# Fitting a nanobody to a response regulator receiver domain

This site mixes small hydrophobic side chains with acidic, basic and neutral polar groups, spread over helix, strand and loop. A binder has to cover that uneven surface while compensating the polar groups it takes away from water. The target is a response regulator receiver domain-containing protein from the Rhizobium/Agrobacterium group, and the binder is a 123-residue nanobody.

Target sequence: MKRPTILLLEDQPLVSWDVEEMLRDAGLGEAVMMASCRDAEAWLVDRSPDAAVLDIFLRDGECVEIAETLVRRNIPFVVHSAHSEPSDAHAVFLHGQWISKPADPTELLHAIRLCLLQAHCA

Starting nanobody: QVQLVESGGGLVQAGGSLRLSCAASGAKYPFLSMTWFRQAPGKEREFVAAVNLNFGITTYLPSVKGRFTISRDNAKNTVYLQMSSLKPEDTAVYYCGGLRFDEDDSDKLYTYWGQGTQVTVSS

Predicted starting complex, target first:
Amino acid sequence: MKRPTILLLEDQPLVSWDVEEMLRDAGLGEAVMMASCRDAEAWLVDRSPDAAVLDIFLRDGECVEIAETLVRRNIPFVVHSAHSEPSDAHAVFLHGQWISKPADPTELLHAIRLCLLQAHCA
Amino acid sequence: QVQLVESGGGLVQAGGSLRLSCAASGAKYPFLSMTWFRQAPGKEREFVAAVNLNFGITTYLPSVKGRFTISRDNAKNTVYLQMSSLKPEDTAVYYCGGLRFDEDDSDKLYTYWGQGTQVTVSS
Repeated sequence: MKRPTILLLEDQPLVSWDVEEMLRDAGLGEAVMMASCRDAEAWLVDRSPDAAVLDIFLRDGECVEIAETLVRRNIPFVVHSAHSEPSDAHAVFLHGQWISKPADPTELLHAIRLCLLQAHCA
Repeated sequence: QVQLVESGGGLVQAGGSLRLSCAASGAKYPFLSMTWFRQAPGKEREFVAAVNLNFGITTYLPSVKGRFTISRDNAKNTVYLQMSSLKPEDTAVYYCGGLRFDEDDSDKLYTYWGQGTQVTVSS
């Protein structure tokens, strides 16, 4: 009965609510929505999500440390970014699935489902 | 000492194929992901392909998608880039990188880079 927790790191409110609604409608899990790297870092101190959806660039900077924490804890994630090409400065994010903004809702849901399946099989 | 060594580069005619290898040695811990970048003369380094070794997720530069395949040997210490339908525009030095835990501090992640292997595609 426990629903998966999905960390959603996104600072554009309409994008964040659209993704949360999509997750809820699909029954995939409960979104924990964070708009800043600092807030997500605080949440992660004593908690782990089952999967995450990350934007690389937020108002308070790049969330490299968030991605490193997720990799260290073996938590799968989707990178949902306006940038279409990774750079070597973002090497840790290459550990996740990349979905360009704006995302086809079907493609984004599929990527999140894959993350949740990987979390159960890991 | 953790080392990444690329091999398999060379001269090939357009439309041909090459398989690049990235062999890891001296690593106490397995790599978590492996990446290929390339750099042509006078150009910035460009992402080519990556694989998440824990989950098998692959990512490709759009211009190589369908032509290049990143894969892993069953030995788990070697990653390959199979390149097909090569074009002169693919001419570059190809570098592999690997993300893993630091040898002395398992809480710290570090990216290791190789020295590169030259690929030249003639028309």

Every structure and binding effect described here is computed, not measured. Each design modifies the template, meaning the best nanobody so far. Numbering is sequential along each chain and follows no antibody scheme.

## N52S

It seems from the prediction that N52S, placed in CDR2 of the starting nanobody, is unfavorable to binding. Neither molecule docks in a reliable orientation, so contacts cannot explain the cost of exchanging an amide for a shorter hydroxyl side chain.

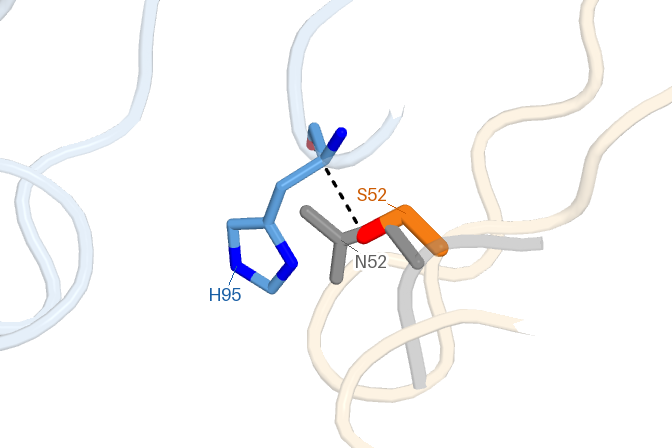
N52S near target His95, with the old side chain in gray, the new one in orange and the target in blue. In every panel, a dashed line is a polar contact in that particular model; some don't hold up in repeat predictions, and the text doesn't count them.

## L32N

If L32N is engineered into CDR1, the target is expected to find the nanobody a looser partner. Asparagine is close to leucine in size but polar, which suggests that hydrophobicity matters here, although the placement of both molecules is uncertain.

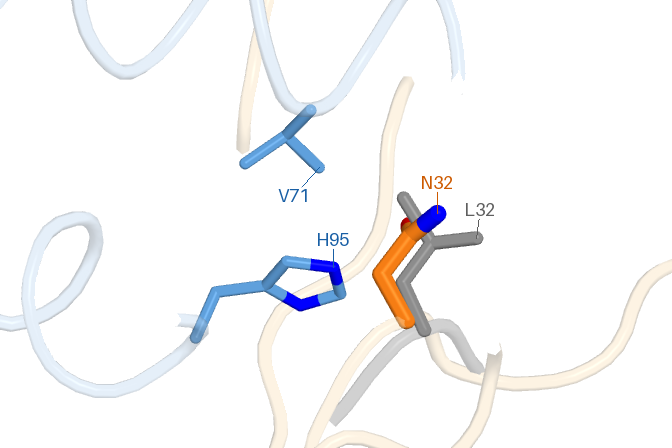
L32N with target Val71 and His95.

## L32E

As a result of L32E, predicted affinity decreases. Again there is no trustworthy geometry to interpret, but an acid, like the neutral amide, is a poor replacement for this CDR1 leucine. The starting sequence remains the template.

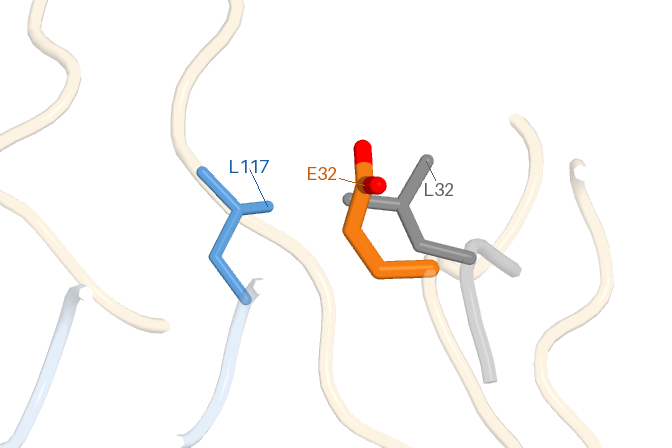
L32E with target Leu117, the old binder superposed on the new pose.

## D107G

Of the template and the CDR3 variant D107G, neither is predicted to be the better binder. The variant does adopt a defined pose, in which the backbone of Gly107 hydrogen-bonds to target Arg72. That brings no clear advantage, and Asp107 stays.

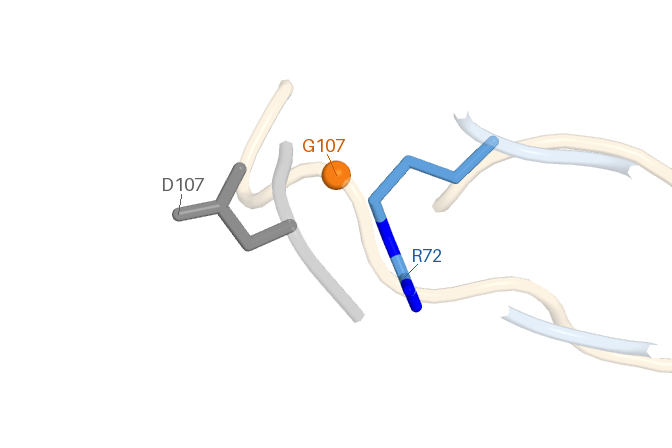
D107G with target Arg72.

## T59N

Placed in the template, T59N appears strongly favorable to predicted binding. With threonine at this CDR2 position the nanobody has no settled orientation. Asn59 hydrogen-bonds to the backbone of target Leu94, Gly96 and Trp98, and rests against Trp98.

An amide can both donate and accept hydrogen bonds, which suits exposed main chain where the target passes from helix into strand. This probably fixes the register of the interface. The design becomes the template.

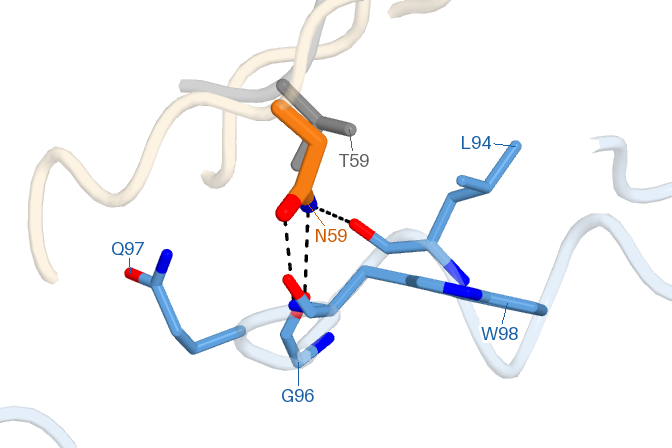
T59N with target Leu94, Gly96, Gln97 and Trp98.

## Y29R

If Y29R is built into CDR1, the target is predicted to find an essentially unchanged partner. Neither tyrosine nor arginine makes a lasting contact with it, which plausibly explains the indifference to added charge. Tyr29 is retained.

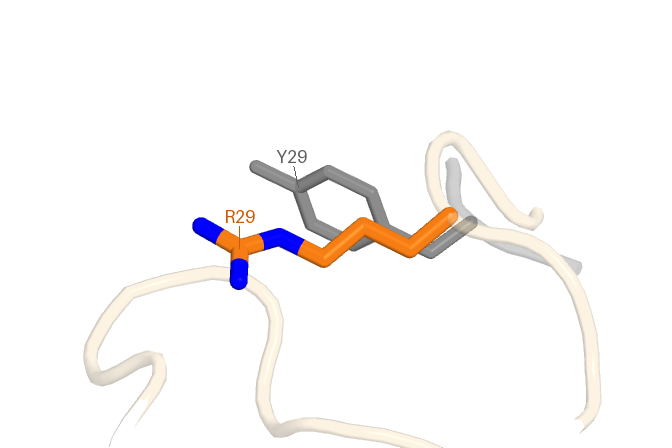
Y29R, with no target residue close enough to be drawn.

## L109T

As a result of L109T in CDR3, computed affinity increases. Leu109 lies against target Glu68 and Val71. Threonine gives up Val71 but stays against Glu68, hydrogen-bonding to it through both backbone and side chain. A small hydroxyl residue is probably a better neighbor for this carboxylate.

The surroundings shift too. Binder Leu32 and Phe101 take over contact with Val71, and the Leu32 backbone bonds to target His95, while binder Ser33 and Thr35 lose their packing against His95 and Leu94, respectively. The gain may therefore be partly indirect. L109T is carried forward.

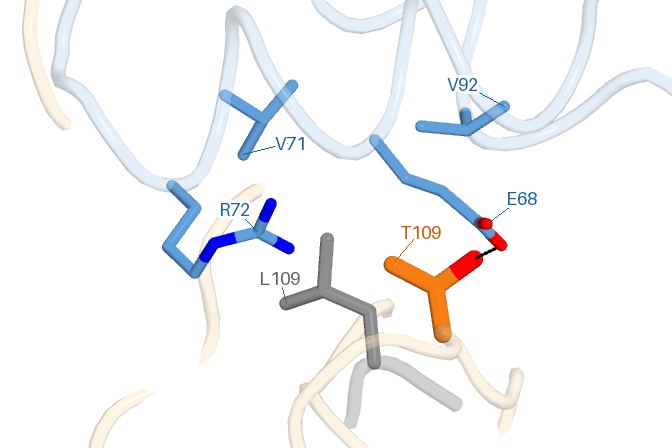
L109T with target Glu68, Val71, Arg72 and Val92.

## K108V

Between the template and its K108V variant, the better modelled binder is the template. Lys108 in CDR3 forms a salt bridge with target Glu65, which valine trades for packing against Glu68 and Val71.

Binder Leu99 gains contact with target Val71 and His95, and binder Tyr110 with Ala91. However, Leu32 and Phe101 leave Val71, and the Leu32 backbone bond to His95 disappears. The new packing apparently does not repay these losses.

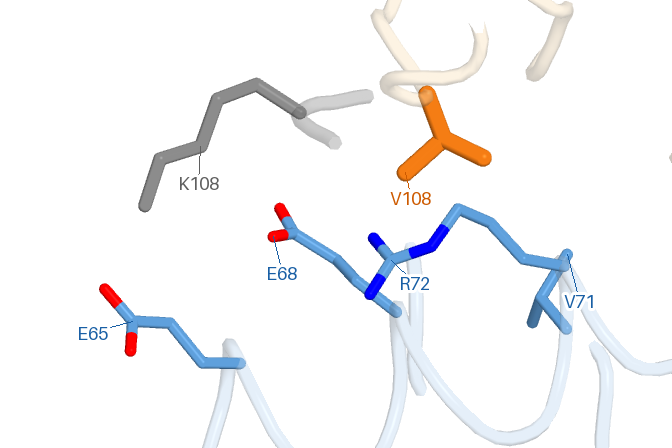
K108V with target Glu65, Glu68, Val71 and Arg72.

## T35L

The calculation suggests that T35L, placed in CDR1, is favorable to binding. Thr35 only grazes target Leu94, whereas leucine reaches both Ala91 and Leu94. A longer aliphatic side chain likely covers this nonpolar helical patch more fully. Binder Ser33 also gains a hydrogen bond to target His95. The template now carries T35L alongside T59N and L109T.

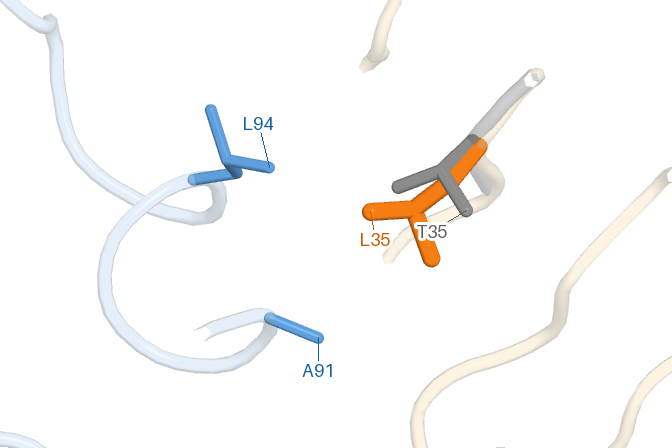
T35L with target Ala91 and Leu94.

## N59Q

With N59Q engineered into CDR2, the nanobody is expected to be a looser partner. Glutamine still bonds to the backbone of target Leu94, Gly96 and Trp98, but its packing moves from Leu94 and Trp98 to Gln97. Binder Leu35 loses target Ala91, although binder Asn54 gains a hydrogen bond to His95. The extra methylene seems to preserve the backbone bonds at the expense of the surrounding fit.

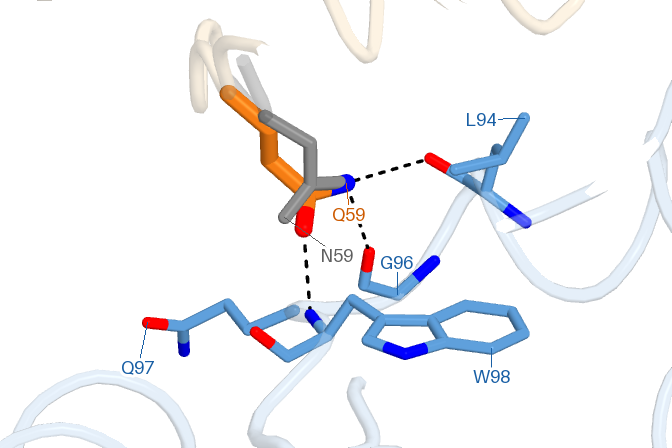
N59Q with target Leu94, Gly96, Gln97 and Trp98.

## S33E

As a result of S33E, predicted affinity falls sharply. Ser33 in CDR1 hydrogen-bonds to target His95, and with glutamate there the nanobody can no longer be placed reliably. A reasonable inference is that a long, charged side chain cannot be accommodated where a small hydroxyl fits.

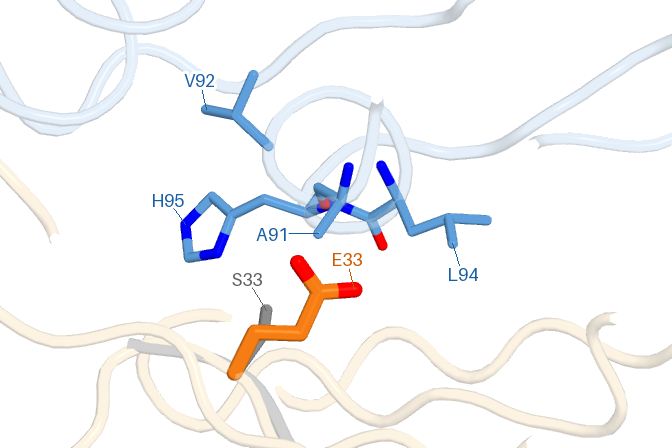
S33E superposed on the earlier design's pose, with target Ala91, Val92, Leu94 and His95.

## N59T

Of the template and the revertant N59T, the template is predicted to bind better. Threonine still touches target Trp98 but lacks asparagine's backbone hydrogen bonds and its contact with Leu94. The losses spread: binder Leu35 leaves target Ala91, Asn52 loses a hydrogen bond to target His95, and Phe55 leaves target Asn74. This supports the idea that Asn59 positions its neighbors.

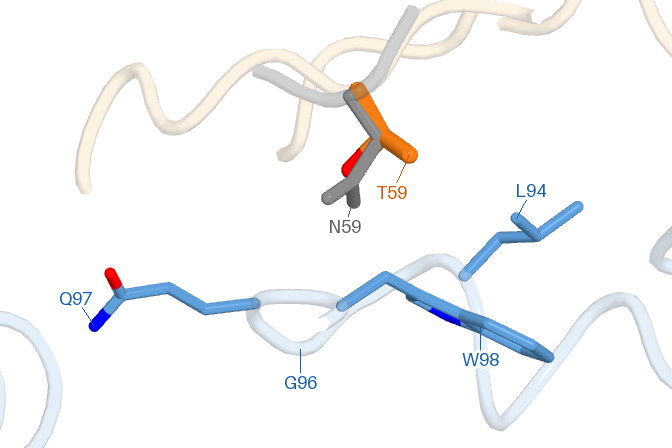
N59T with target Leu94, Gly96, Gln97 and Trp98.

## L32D

In the model, L32D seems highly unfavorable to binding. Leu32 in CDR1 sits against target Val71 while its backbone bonds to His95, and the aspartate variant has no dependable docking geometry. Burying a carboxylate beside valine would be costly, and a need for nonpolar contact also fits the earlier asparagine and glutamate results.

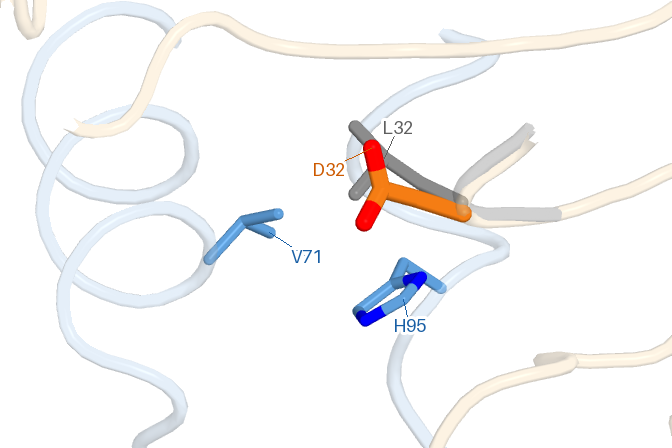
L32D superposed on the earlier design's pose, with target Val71 and His95.

## T109R

If T109R is introduced into CDR3, the target is predicted to hold the nanobody more loosely. Threonine's hydrogen bonds and packing with target Glu68 vanish, and arginine finds no stable partner despite its complementary charge. Binder Leu99 also loses target Ala91, and the Asp107 backbone loses its bond to target Arg72. As the comparison with leucine suggests, a compact hydrogen-bonding residue seems to fit best.

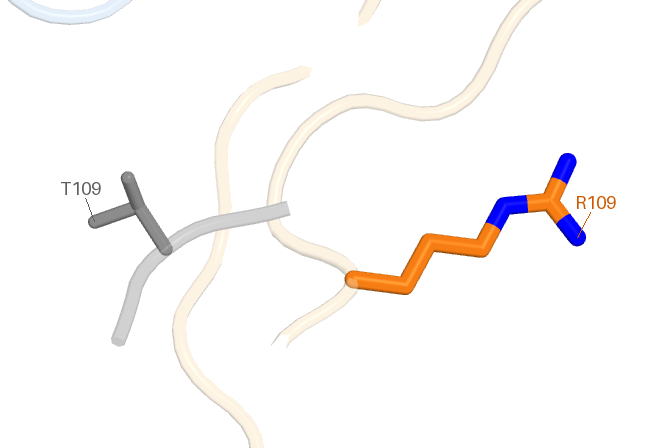
T109R, the old binder superposed on the new pose, with no target residue close enough to be drawn.

## T111R

As a result of T111R, modelled affinity decreases. Thr111 in CDR3 just brushes target Ala91. Arginine forms a salt bridge with target Asp88, bonds to its backbone, and lies along Asp88, Ala89 and Ala91.

These local gains do not explain the outcome. Framework Phe37 of the binder loses contact with target Leu94, and that loss, with the cost of desolvating the charges, may outweigh them.

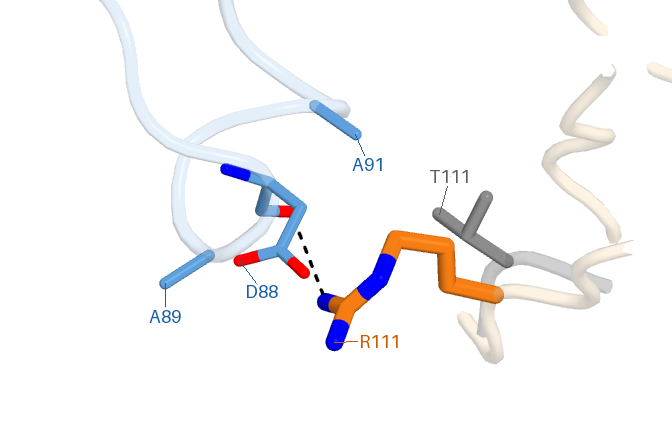
T111R with target Asp88, Ala89 and Ala91.

## L35F

Of the template and the CDR1 variant L35F, the predicted better binder is the template. Phenylalanine contacts target Ala91 and Leu94 as leucine does, but binder Asn59 no longer packs against Leu94. The ring may be too bulky for a space that threonine underfills.

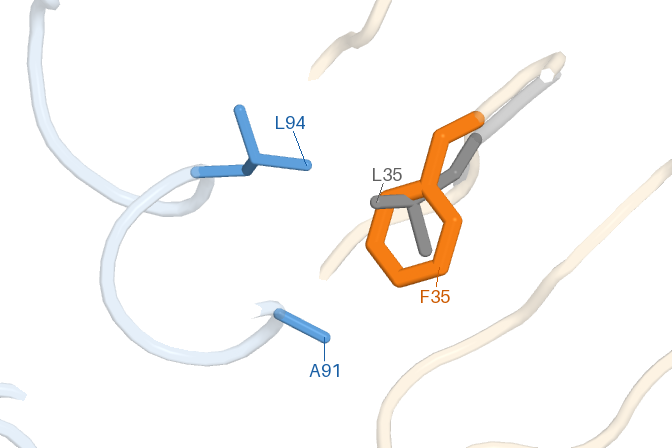
L35F with target Ala91 and Leu94.

## D107Y

It seems that D107Y, placed in CDR3, is inconsequential for predicted binding. Asp107 engages target Arg72 through a salt bridge, a backbone hydrogen bond and packing, of which tyrosine keeps only the packing. Together with the glycine result, this suggests that the salt bridge contributes little net benefit. The template is unchanged.

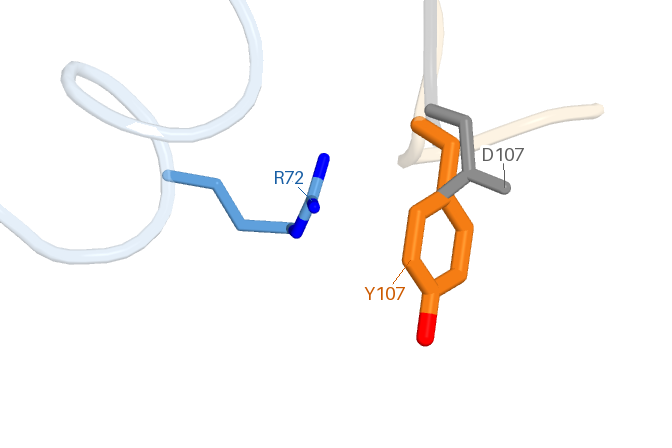
D107Y with target Arg72.

## T35L/T59N/L109T

The best design overall is T35L/T59N/L109T. It is predicted to bind far better than the starting nanobody, and its interface is modelled with confidence.

Final sequence: QVQLVESGGGLVQAGGSLRLSCAASGAKYPFLSMLWFRQAPGKEREFVAAVNLNFGITNYLPSVKGRFTISRDNAKNTVYLQMSSLKPEDTAVYYCGGLRFDEDDSDKTYTYWGQGTQVTVSS

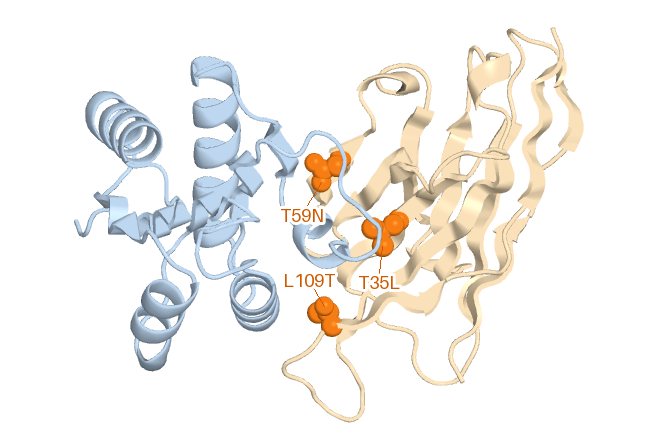
The whole final complex, with the target in pale blue, the binder in pale orange and the T35L/T59N/L109T side chains as orange spheres.

## What this target wants from a binder

The predictions favor short, neutral hydrogen-bonding side chains next to medium-sized aliphatic ones. Binder Asn59 matches the target backbone at Leu94, Gly96 and Trp98, and neither threonine nor glutamine does as well. Thr109 suits target Glu68, and Ser33 suits target His95. Leucine is favored at position 32, against target Val71, and at position 35, against target Ala91 and Leu94.

Binder Asn52, which bonds to target His95, and Lys108 are each preferred to the one alternative tried. Phe37, Phe47, Phe55 and Phe101 supply further modelled packing, though no substitution tests them. Positions 29 and 107 tolerate the changes examined.

The predictions argue most strongly against acidic residues at binder positions 32 and 33. They also disfavor asparagine at 32, extra bulk at 35 or 59, and arginine at 109 or 111, even with target carboxylates nearby. A new contact should be weighed against what it displaces, particularly the packing around target Val71, Ala91 and Leu94.